# Fitting an antibody to a Crinkler domain

How can one binder satisfy charged side chains, greasy patches and exposed backbone, much of it on loops? Burying a hydrophobic surface is favorable, but any polar group buried alongside it needs a partner to replace water. That is the problem posed by this site on a Crinkler effector protein N-terminal domain-containing protein from Boletales.

Target: METLTLNCWVRAQDVSGIFEINISKSMTVGALKKAIKNKQPATFHDIDASRLSLYKPREPVAEPHEENLSNIVLSELGEPLPPLRKLSDLFTAAPPETHIHIIVGMYIAATIIACSYH

Starting antibody Fv: VH: EVQLVESGGGLVQPGGSLRLSCAASGYSFIFYATNWVRQAPGKGLEWVGWIIAFLDKTTYAADFKRRFTFSLDTSKSTAYLQMNSLRAEDTAVYYCAKNKDPEPEKFHGLAVWGQGTLVTVSS VL: DIQMTQSPSSLSASVGDRVTITCSASQDISKNLNWYQQKPGKAPKVLIYFADKLESGVPSRFSGSGSGTDFTLTISSLQPEDFATYYCQQGYNLPFTFGQGTKVEIK

A model of the two together, with the target as the first chain:
């Protein structure tokens, strides 16, 4: 079974928080969320895996990671990856080894935040 | 065990500056808002604002917008309140507090509070 | 800003009494109302959230009710440890304003 090595970063952490996940290409985005939570138990202690939102940047984030991650704007990452999407549909070729492939966050409705300004 | 500990309070002259710290532990710090609430001696509670690491979102109540700044060090699970141009009416106990739920649209109260740190602004 | 008005500002009651504290919002906040207890020299602690939901570990003698603009905190049988100041807070819209507080004294 073909596997991917995906470099992940949890939004708002520093670059020391970059970590890798080894997972089969036949697995879904939902399975990737579970793998991420299991790799980072302290970070996601009280957050269920289903509440994670995963983003695939249009271009994987190249070195230097500290600078390039600091420039990430969440609204520019597009929509979160659908949970039932297969990883083989997202990664048709081996992703660049020195790049960050997945940004990890949690989806929050923007409407509620906007209402707080009246 | 979820815990917040404030520090950095003390005596400062009017016009001075002070930075408070809020060290958090036992929960997913980056996903929950950290709130600042103050209480002047013998007075009620006043919400100062909040900061949410994941959203890069900071909101201040209007009275504090120009003089107070929130920041975070996520590697230390610590929130900061920088207070500038301090006035006598800023004399209060300052608390940090954690939302019950990580979603900001579900404001079901401040579930965990620190013990508070006293700021006294006096000549 | 949403104004929160508590009544009464203070009260004295005997152990075993039923105590009722009210909180009125300047606009409809649905059930987005939280209640806190604060003892002298201590941080506040949440008792009730979303108008009527009891926080874990809070004694069942505490209850909340209301929706819209008018809310009530009830202590069904006052105990000596309930000597405290009680605050409501709206969670409907920023800034999340508190009521002025109600001081409960035990006779």
């Amino acid at each position: 079974m073909e596997t991917l090595t995906l470099n992940c970063w949890v939004r708002a952490q520093d670059v020391s928080g970059i970590f890798e996940i080894n997972i089969s290409k036949s697995m879904t985005v939902g399975a990737l969320k579970k793998a991420i939570k299991n790799k980072q138990p302290a970070t996601f202690h009280d957050i269920d895996a289903s509440r994670l939102s995963l983003y695939k940047p249009r271009e994987p984030v190249a070195e230097p990671h500290e600078e390039n991650l600091s420039n990430i704007v969440l609204s520019e990452l597009g929509e979160p990856l659908p949970p039932l999407r297969k990883l083989s549909d997202l990664f048709t070729a081996a992703p660049p080894e020195t790049h960050i492939h997945i940004i990890v966050g949690m989806y929050i409705a923007a409407t509620i935040i906007a209402c707080s300004y009246h | 065990e979820v815990q917040l500990v404030e520090s950095g309070g003390g005596l400062v002259q009017p016009g001075g500056s002070l930075r408070l710290s809020c060290a958090a532990s036992g929960y997913s710090f980056i996903f929950y808002a950290t709130n600042w609430v103050r209480q002047a001696p013998g007075k009620g509670l006043e919400w100062v604002g909040w900061i949410i690491a994941f959203l890069d979102k900071t909101t201040y109540a209007a009275d504090f917008k120009r003089r107070f700044t929130f920041s975070l060090d996520t590697s230390k699970s610590t929130a900061y309140l920088q207070m500038n141009s301090l006035r006598a009416e800023d004399t209060a106990v300052y608390y940090c507090a954690k939302n019950k739920d990580p979603e900001p649209e579900k404001f079901h109260g401040l579930a965990v509070w620190g013990q508070g740190t006293l700021v006294t602004v006096s000549s | 800003d949403i104004q929160m008005t508590q009544s009464p500002s203070s009260l004295s009651a005997s152990v075993g009494d039923r105590v009722t504290i009210t909180c009125s919002a300047s606009q409809d906040i649905s059930k987005n109302l939280n209640w806190y207890q604060q003892k002298p020299g201590k941080a506040p602690k949440v008792l009730i959230y979303f108008a009527d939901k009891l926080e874990s570990g809070v004694p069942s003698r505490f209850s909340g009710s209301g929706s819209g603009t008018d809310f009530t905190l009830t202590i069904s049988s006052l105990q000596p440890e309930d000597f405290a100041t009680y605050y409501c807070q709206q969670g409907y819209n920023l800034p999340f304003t508190f009521g002025q507080g109600t001081k409960v004294e035990i006779k």

Every structure and binding change here comes from a computational model, not from observation. Numbering is sequential along each chain. Binder residues carry VH or VL, and all others belong to the target. Each variant is made from, and compared with, the current lead, initially the starting design.

## The CDR-H1 and CDR-H2 surface

Is VH S28D with VH F31T and VH D56Y an upgrade?

Prediction: No, a downgrade. In the current lead, VH S28 hydrogen-bonds to D46 and the T43 backbone, VH F31 rests against F44, I47 and M106, and VH D56 pairs with R11. The variant has no reliable bound structure. An acid beside D46 or lost aromatic packing could be responsible, but the edits cannot be separated.

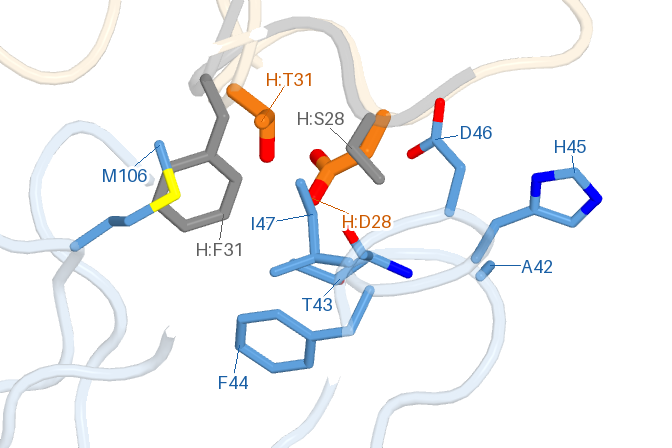
VH S28D and VH F31T overlaid on the earlier pose near T43, F44, D46 and I47, with old side chains gray, new ones orange and target residues blue. Throughout, dashed lines are the polar contacts of just the one model drawn; the discussion ignores those that don't recur across predictions.

True or false: relative to the current lead, VH A53Y, VH T59N and VL N93F would favor binding.

Prediction: False; they would disfavor it. VH A53 only grazes A12, VH T59 has no lasting contact, and VL N93 hydrogen-bonds to the S116 backbone. The new contacts are uncertain. Tyrosine may crowd the space near A12, and phenylalanine offers no side-chain hydrogen bond.

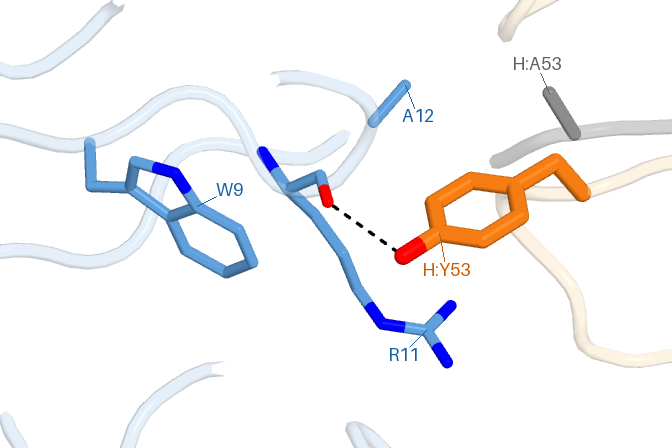
VH A53Y beside target W9, R11 and A12.

How would you describe the impact of VH F54M, VH D56Y and VL N93T on binding?

Prediction: Positive, most likely, and all three are kept. VH F54 touches R11, L74, G105 and M106; methionine retains R11 and G105 and adds a hydrogen bond from its backbone to R11. VH Y56 trades the R11 salt bridge for packing against R11 and A12. VL T93 loses the S116 bond, while VH F31 gains L52. A better fit around R11 plausibly outweighs the losses.

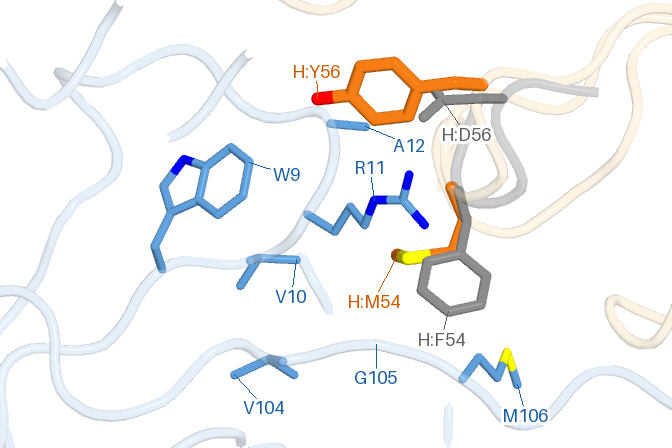
VH F54M and VH D56Y around target R11, A12 and G105.

## CDR-H3 and the target's tail

May I ask whether VH K100T with VH E105N is bad news for binding?

Prediction: No, it's good news, and this becomes the current lead. VH E105 lies against A109 and I112, whereas asparagine touches I112 and I113 and hydrogen-bonds to the I113 backbone. A neutral amide probably suits this greasy stretch better than a charge. VH position 100 makes no steady contact either way, but neighboring VH D101 gains a salt bridge with R51.

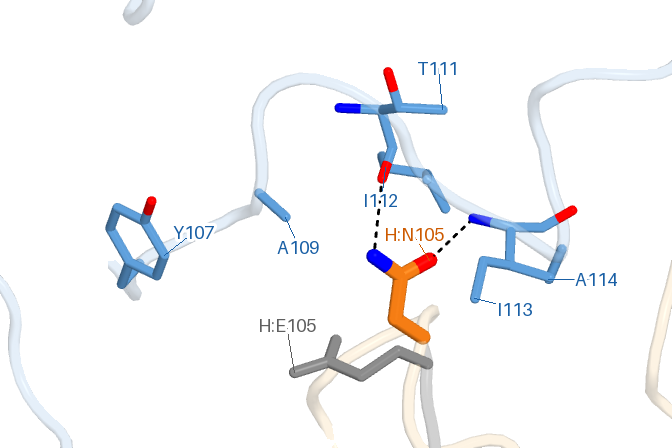
VH E105N alongside target A109, I112 and I113.

How would binding shift if the binder took on VH P104R and VH N105T?

Prediction: It would likely weaken sharply. The edits replace a proline resting on I108 and the amide bonded to I113, and no dependable pose emerges. Arginine may loosen the loop while bringing charge to a hydrophobic surface, and threonine may not reach the target's backbone.

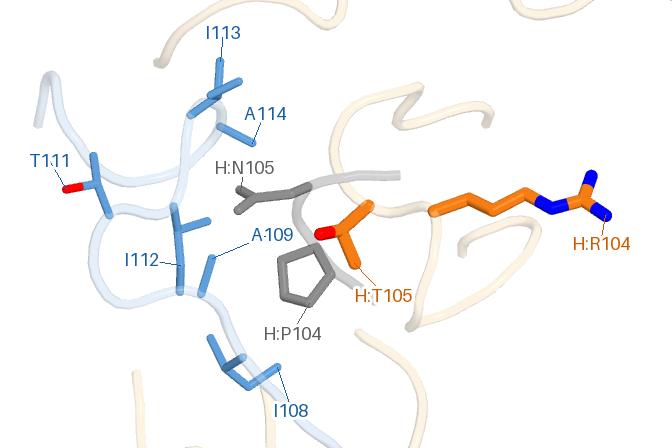
VH P104R and VH N105T overlaid on the earlier pose near target I108, I112 and I113.

Is VH E103Y with VL T93I an upgrade?

Prediction: No, a large downgrade. VH E103 forms a salt bridge with R51, while VL T93 has no regular partner. The variant cannot be placed with confidence, so its contacts offer no explanation, though a bulky ring may fit poorly here.

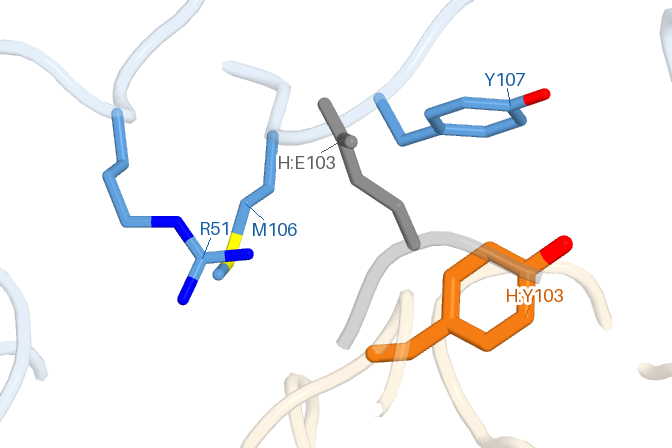
VH E103Y near target R51, M106 and Y107.

True or false: VH E103N with VL K31N would favor binding.

Prediction: True, and both carry forward. VH N103 gives up the R51 salt bridge and settles against Y107, as does VH P104. VH K57 gains I112, while VH P102 loses I47. VL N31 brushes S116 and Y117, where lysine has no steady contact. This salt bridge therefore looks dispensable, perhaps because VH D101 already pairs with R51, and its loss alone is unlikely to explain the tyrosine result.

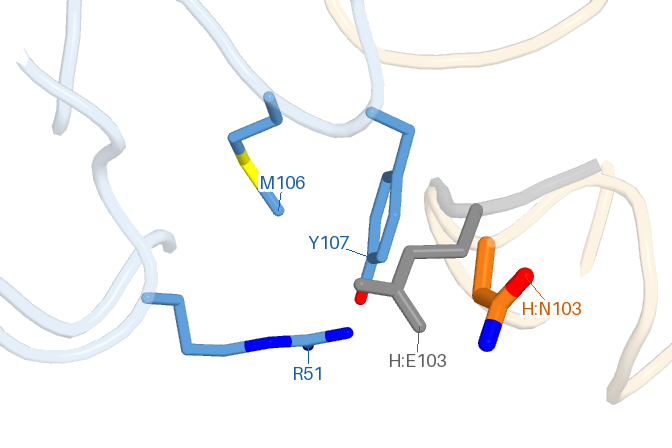
VH E103N near target R51, M106 and Y107.

## CDR-H1 and CDR-H2 around M106

What is the impact of VH F31L with VL F50Y on binding?

Prediction: Strongly negative, most likely. VH F31 nestles among F44, I47, L52 and M106, and VL F50 leans on Y117. The variant's pose is unresolved. Leucine may underfill the hydrophobic cluster, although the added hydroxyl on VL Y50 could also be costly.

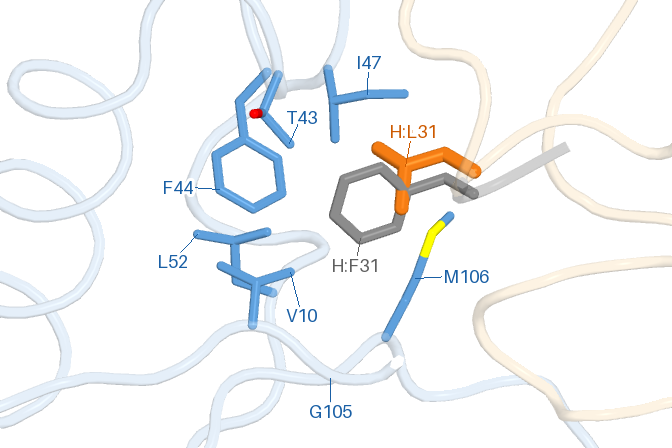
VH F31L among target F44, I47, L52 and M106.

Would you mind telling me whether VH I52L with VH L55Q is bad news for binding?

Prediction: No, it's good news, and both join the current lead. VH I52 only skims I112, whereas leucine packs against it. VH Q55 exchanges contacts with I108 and I112 for a hydrogen bond to the Y107 backbone. The two seem to share the work, one covering an isoleucine and the other satisfying a polar group. Farther away, the VH G26 backbone gains a bond to H45.

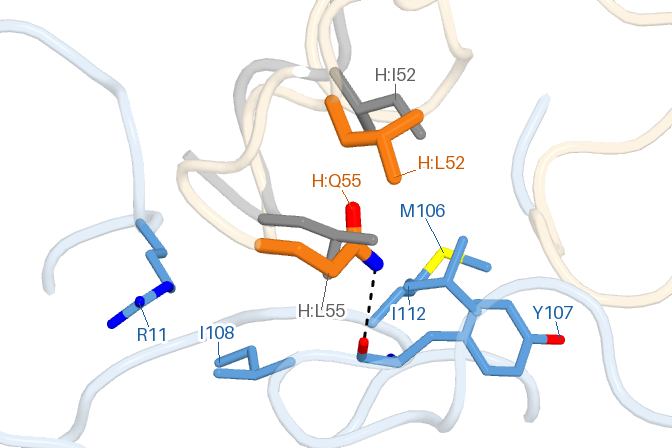
VH I52L and VH L55Q beside target Y107, I108 and I112.

How would binding shift with VH Y32A and VL F96Y?

Prediction: It would likely weaken a great deal. VH Y32 hydrogen-bonds to D46 and covers both D46 and I47, while VL F96 has no stable target contact. No trustworthy pose results. Losing the hydroxyl and ring of VH Y32 is the likelier cause, though that edit is not tested alone.

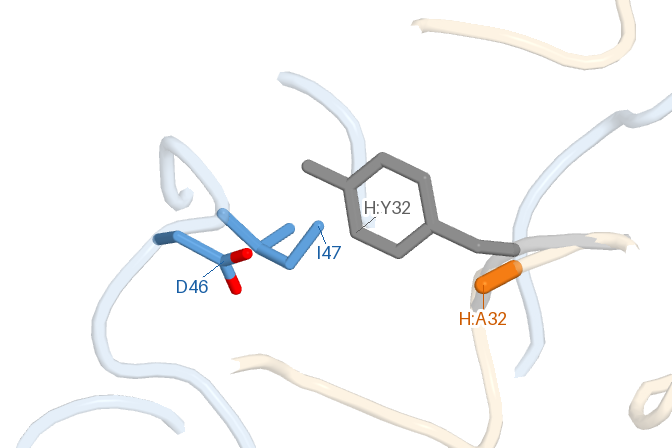
VH Y32A next to target D46 and I47.

Is VH A53D with VL G91F an upgrade?

Prediction: No, a steep downgrade. Where alanine grazes A12, VH D53 forms a salt bridge with R11; VL position 91 has no steady contact before or after. But the binder shifts. VH W50 takes over I112 from VH L52, VH M54 loses its bond to R11, and VH Q55 loses its bond to Y107. One new charge pair apparently cannot repay a rearrangement that either edit might cause.

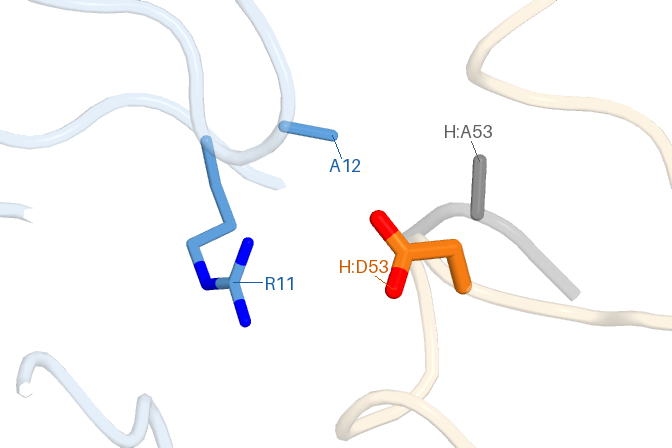
VH A53D beside target R11 and A12.

## The CDR-H1 edge and the loops facing the tail

True or false: VH I30T, VH P104L and VL F50L would favor binding.

Prediction: False; they would strongly disfavor it. VH I30 lightly touches V10, R11 and Q13, VH P104 sits against Y107 and I112, and VL F50 meets H118. Their replacements cannot be reliably located. Both variants that remove VH P104 fare badly, suggesting that its rigid ring matters, though each carries other edits.

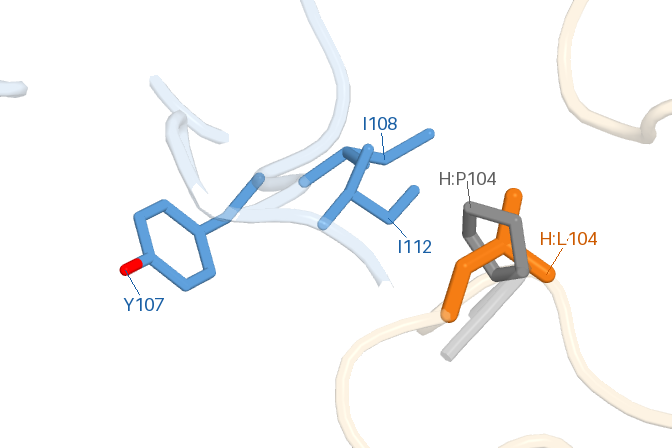
VH P104L near target Y107, I108 and I112.

How would you describe the effect of VH I30Y, VH N105M and VL F96K on binding?

Prediction: Very negative, most likely. VH N105 now hydrogen-bonds to the backbones of T111 and I113, which methionine's side chain cannot mimic. VH I30 makes only glancing contacts, and VL F96 no steady ones, although lysine there might disturb VH–VL pairing. Without a credible pose, the cause stays open.

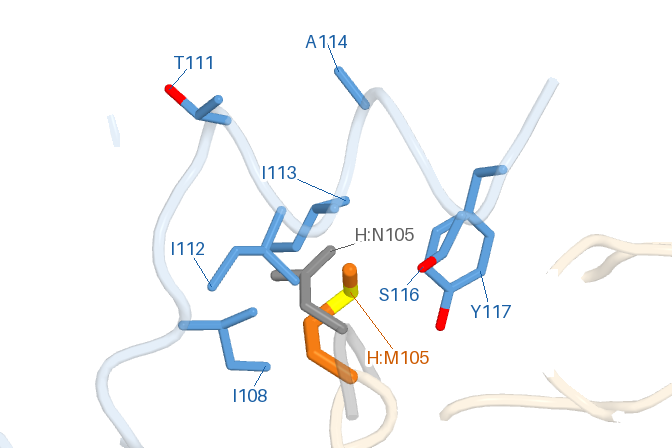
VH N105M alongside target T111, I112 and I113.

May I ask whether VH G26P with VH Y27F is bad news for binding?

Prediction: Yes, very bad news. Proline, which lacks a backbone NH, loses glycine's bond to H45, and VH F27 brushes A42 instead of H45 and D46. The pose moves, breaking the bonds from VH S28 to T43, from its backbone to D46, and from VH Y32 to D46. New packing of VH F31 against V10 and T43 apparently cannot compensate.

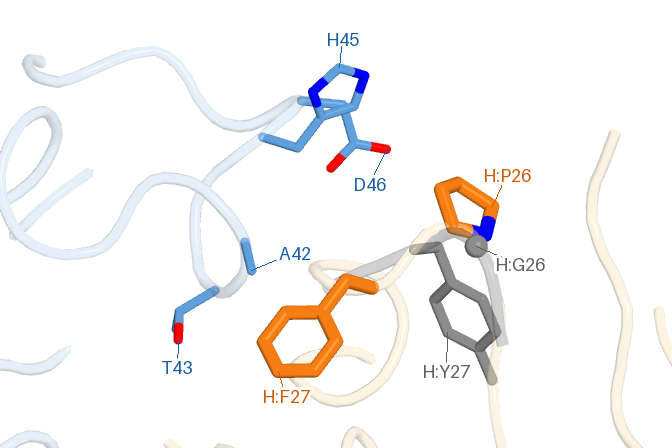
VH G26P and VH Y27F near target A42, H45 and D46.

How would binding shift if the binder took on VH D101S and VL N31Y?

Prediction: It would likely weaken severely. VH D101 supplies the remaining salt bridge to R51, and VL N31 just reaches S116 and H118. The variant's placement is uncertain. Serine may leave R51 without a countercharge, or tyrosine may crowd the tail.

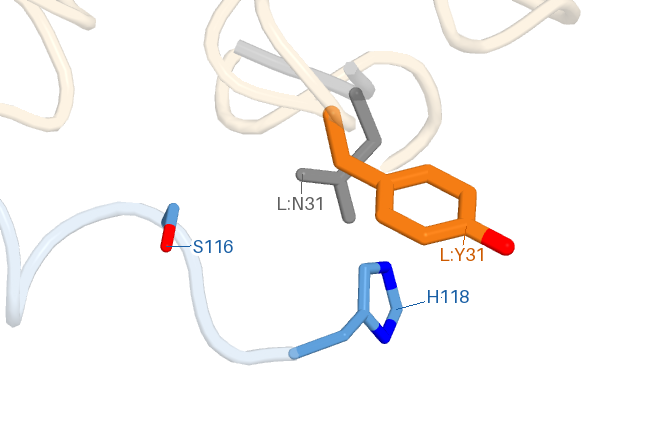
VL N31Y near target S116 and H118.

## The whole interface

The best design is the one completed by VH I52L and VH L55Q. It also carries VH F54M, VH D56Y, VH K100T, VH E103N, VH E105N, VL K31N and VL N93T. It is predicted to bind far better than the start, with a confidently modelled interface.

Final design: VH: EVQLVESGGGLVQPGGSLRLSCAASGYSFIFYATNWVRQAPGKGLEWVGWILAMQYKTTYAADFKRRFTFSLDTSKSTAYLQMNSLRAEDTAVYYCAKNTDPNPNKFHGLAVWGQGTLVTVSS VL: DIQMTQSPSSLSASVGDRVTITCSASQDISNNLNWYQQKPGKAPKVLIYFADKLESGVPSRFSGSGSGTDFTLTISSLQPEDFATYYCQQGYTLPFTFGQGTKVEIK

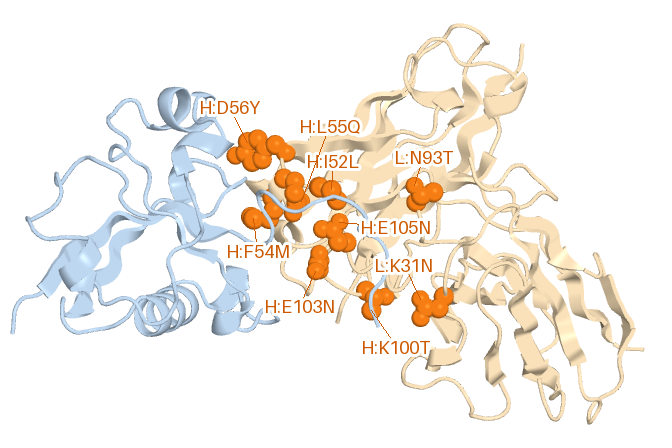
The final complex, with the target pale blue, the binder pale orange and side chains that differ from the start as orange spheres.

Because edits come in groups, the preferences at single positions are inferences. The predictions favor an intact CDR-H1: glycine at VH 26 for H45, hydroxyls on VH S28 and VH Y32 for D46, and aromatic VH F31 in the hydrophobic cluster. Around R11, they favor flexible VH M54 and aromatic VH Y56, with VH A53 kept small. R51 appears to want one acidic partner, VH D101.

Along the tail, the predictions favor nonpolar VH L52 and VH P104 against I112, compact VH N103 against Y107, and the neutral amides of VH Q55 and VH N105 bonded to exposed backbone. They argue against shrinking the aromatics at VH 31 and 32, putting bulk at VH 53 or 103, adding proline at VH 26 or removing it at VH 104, and gaining a salt bridge at the cost of backbone hydrogen bonds.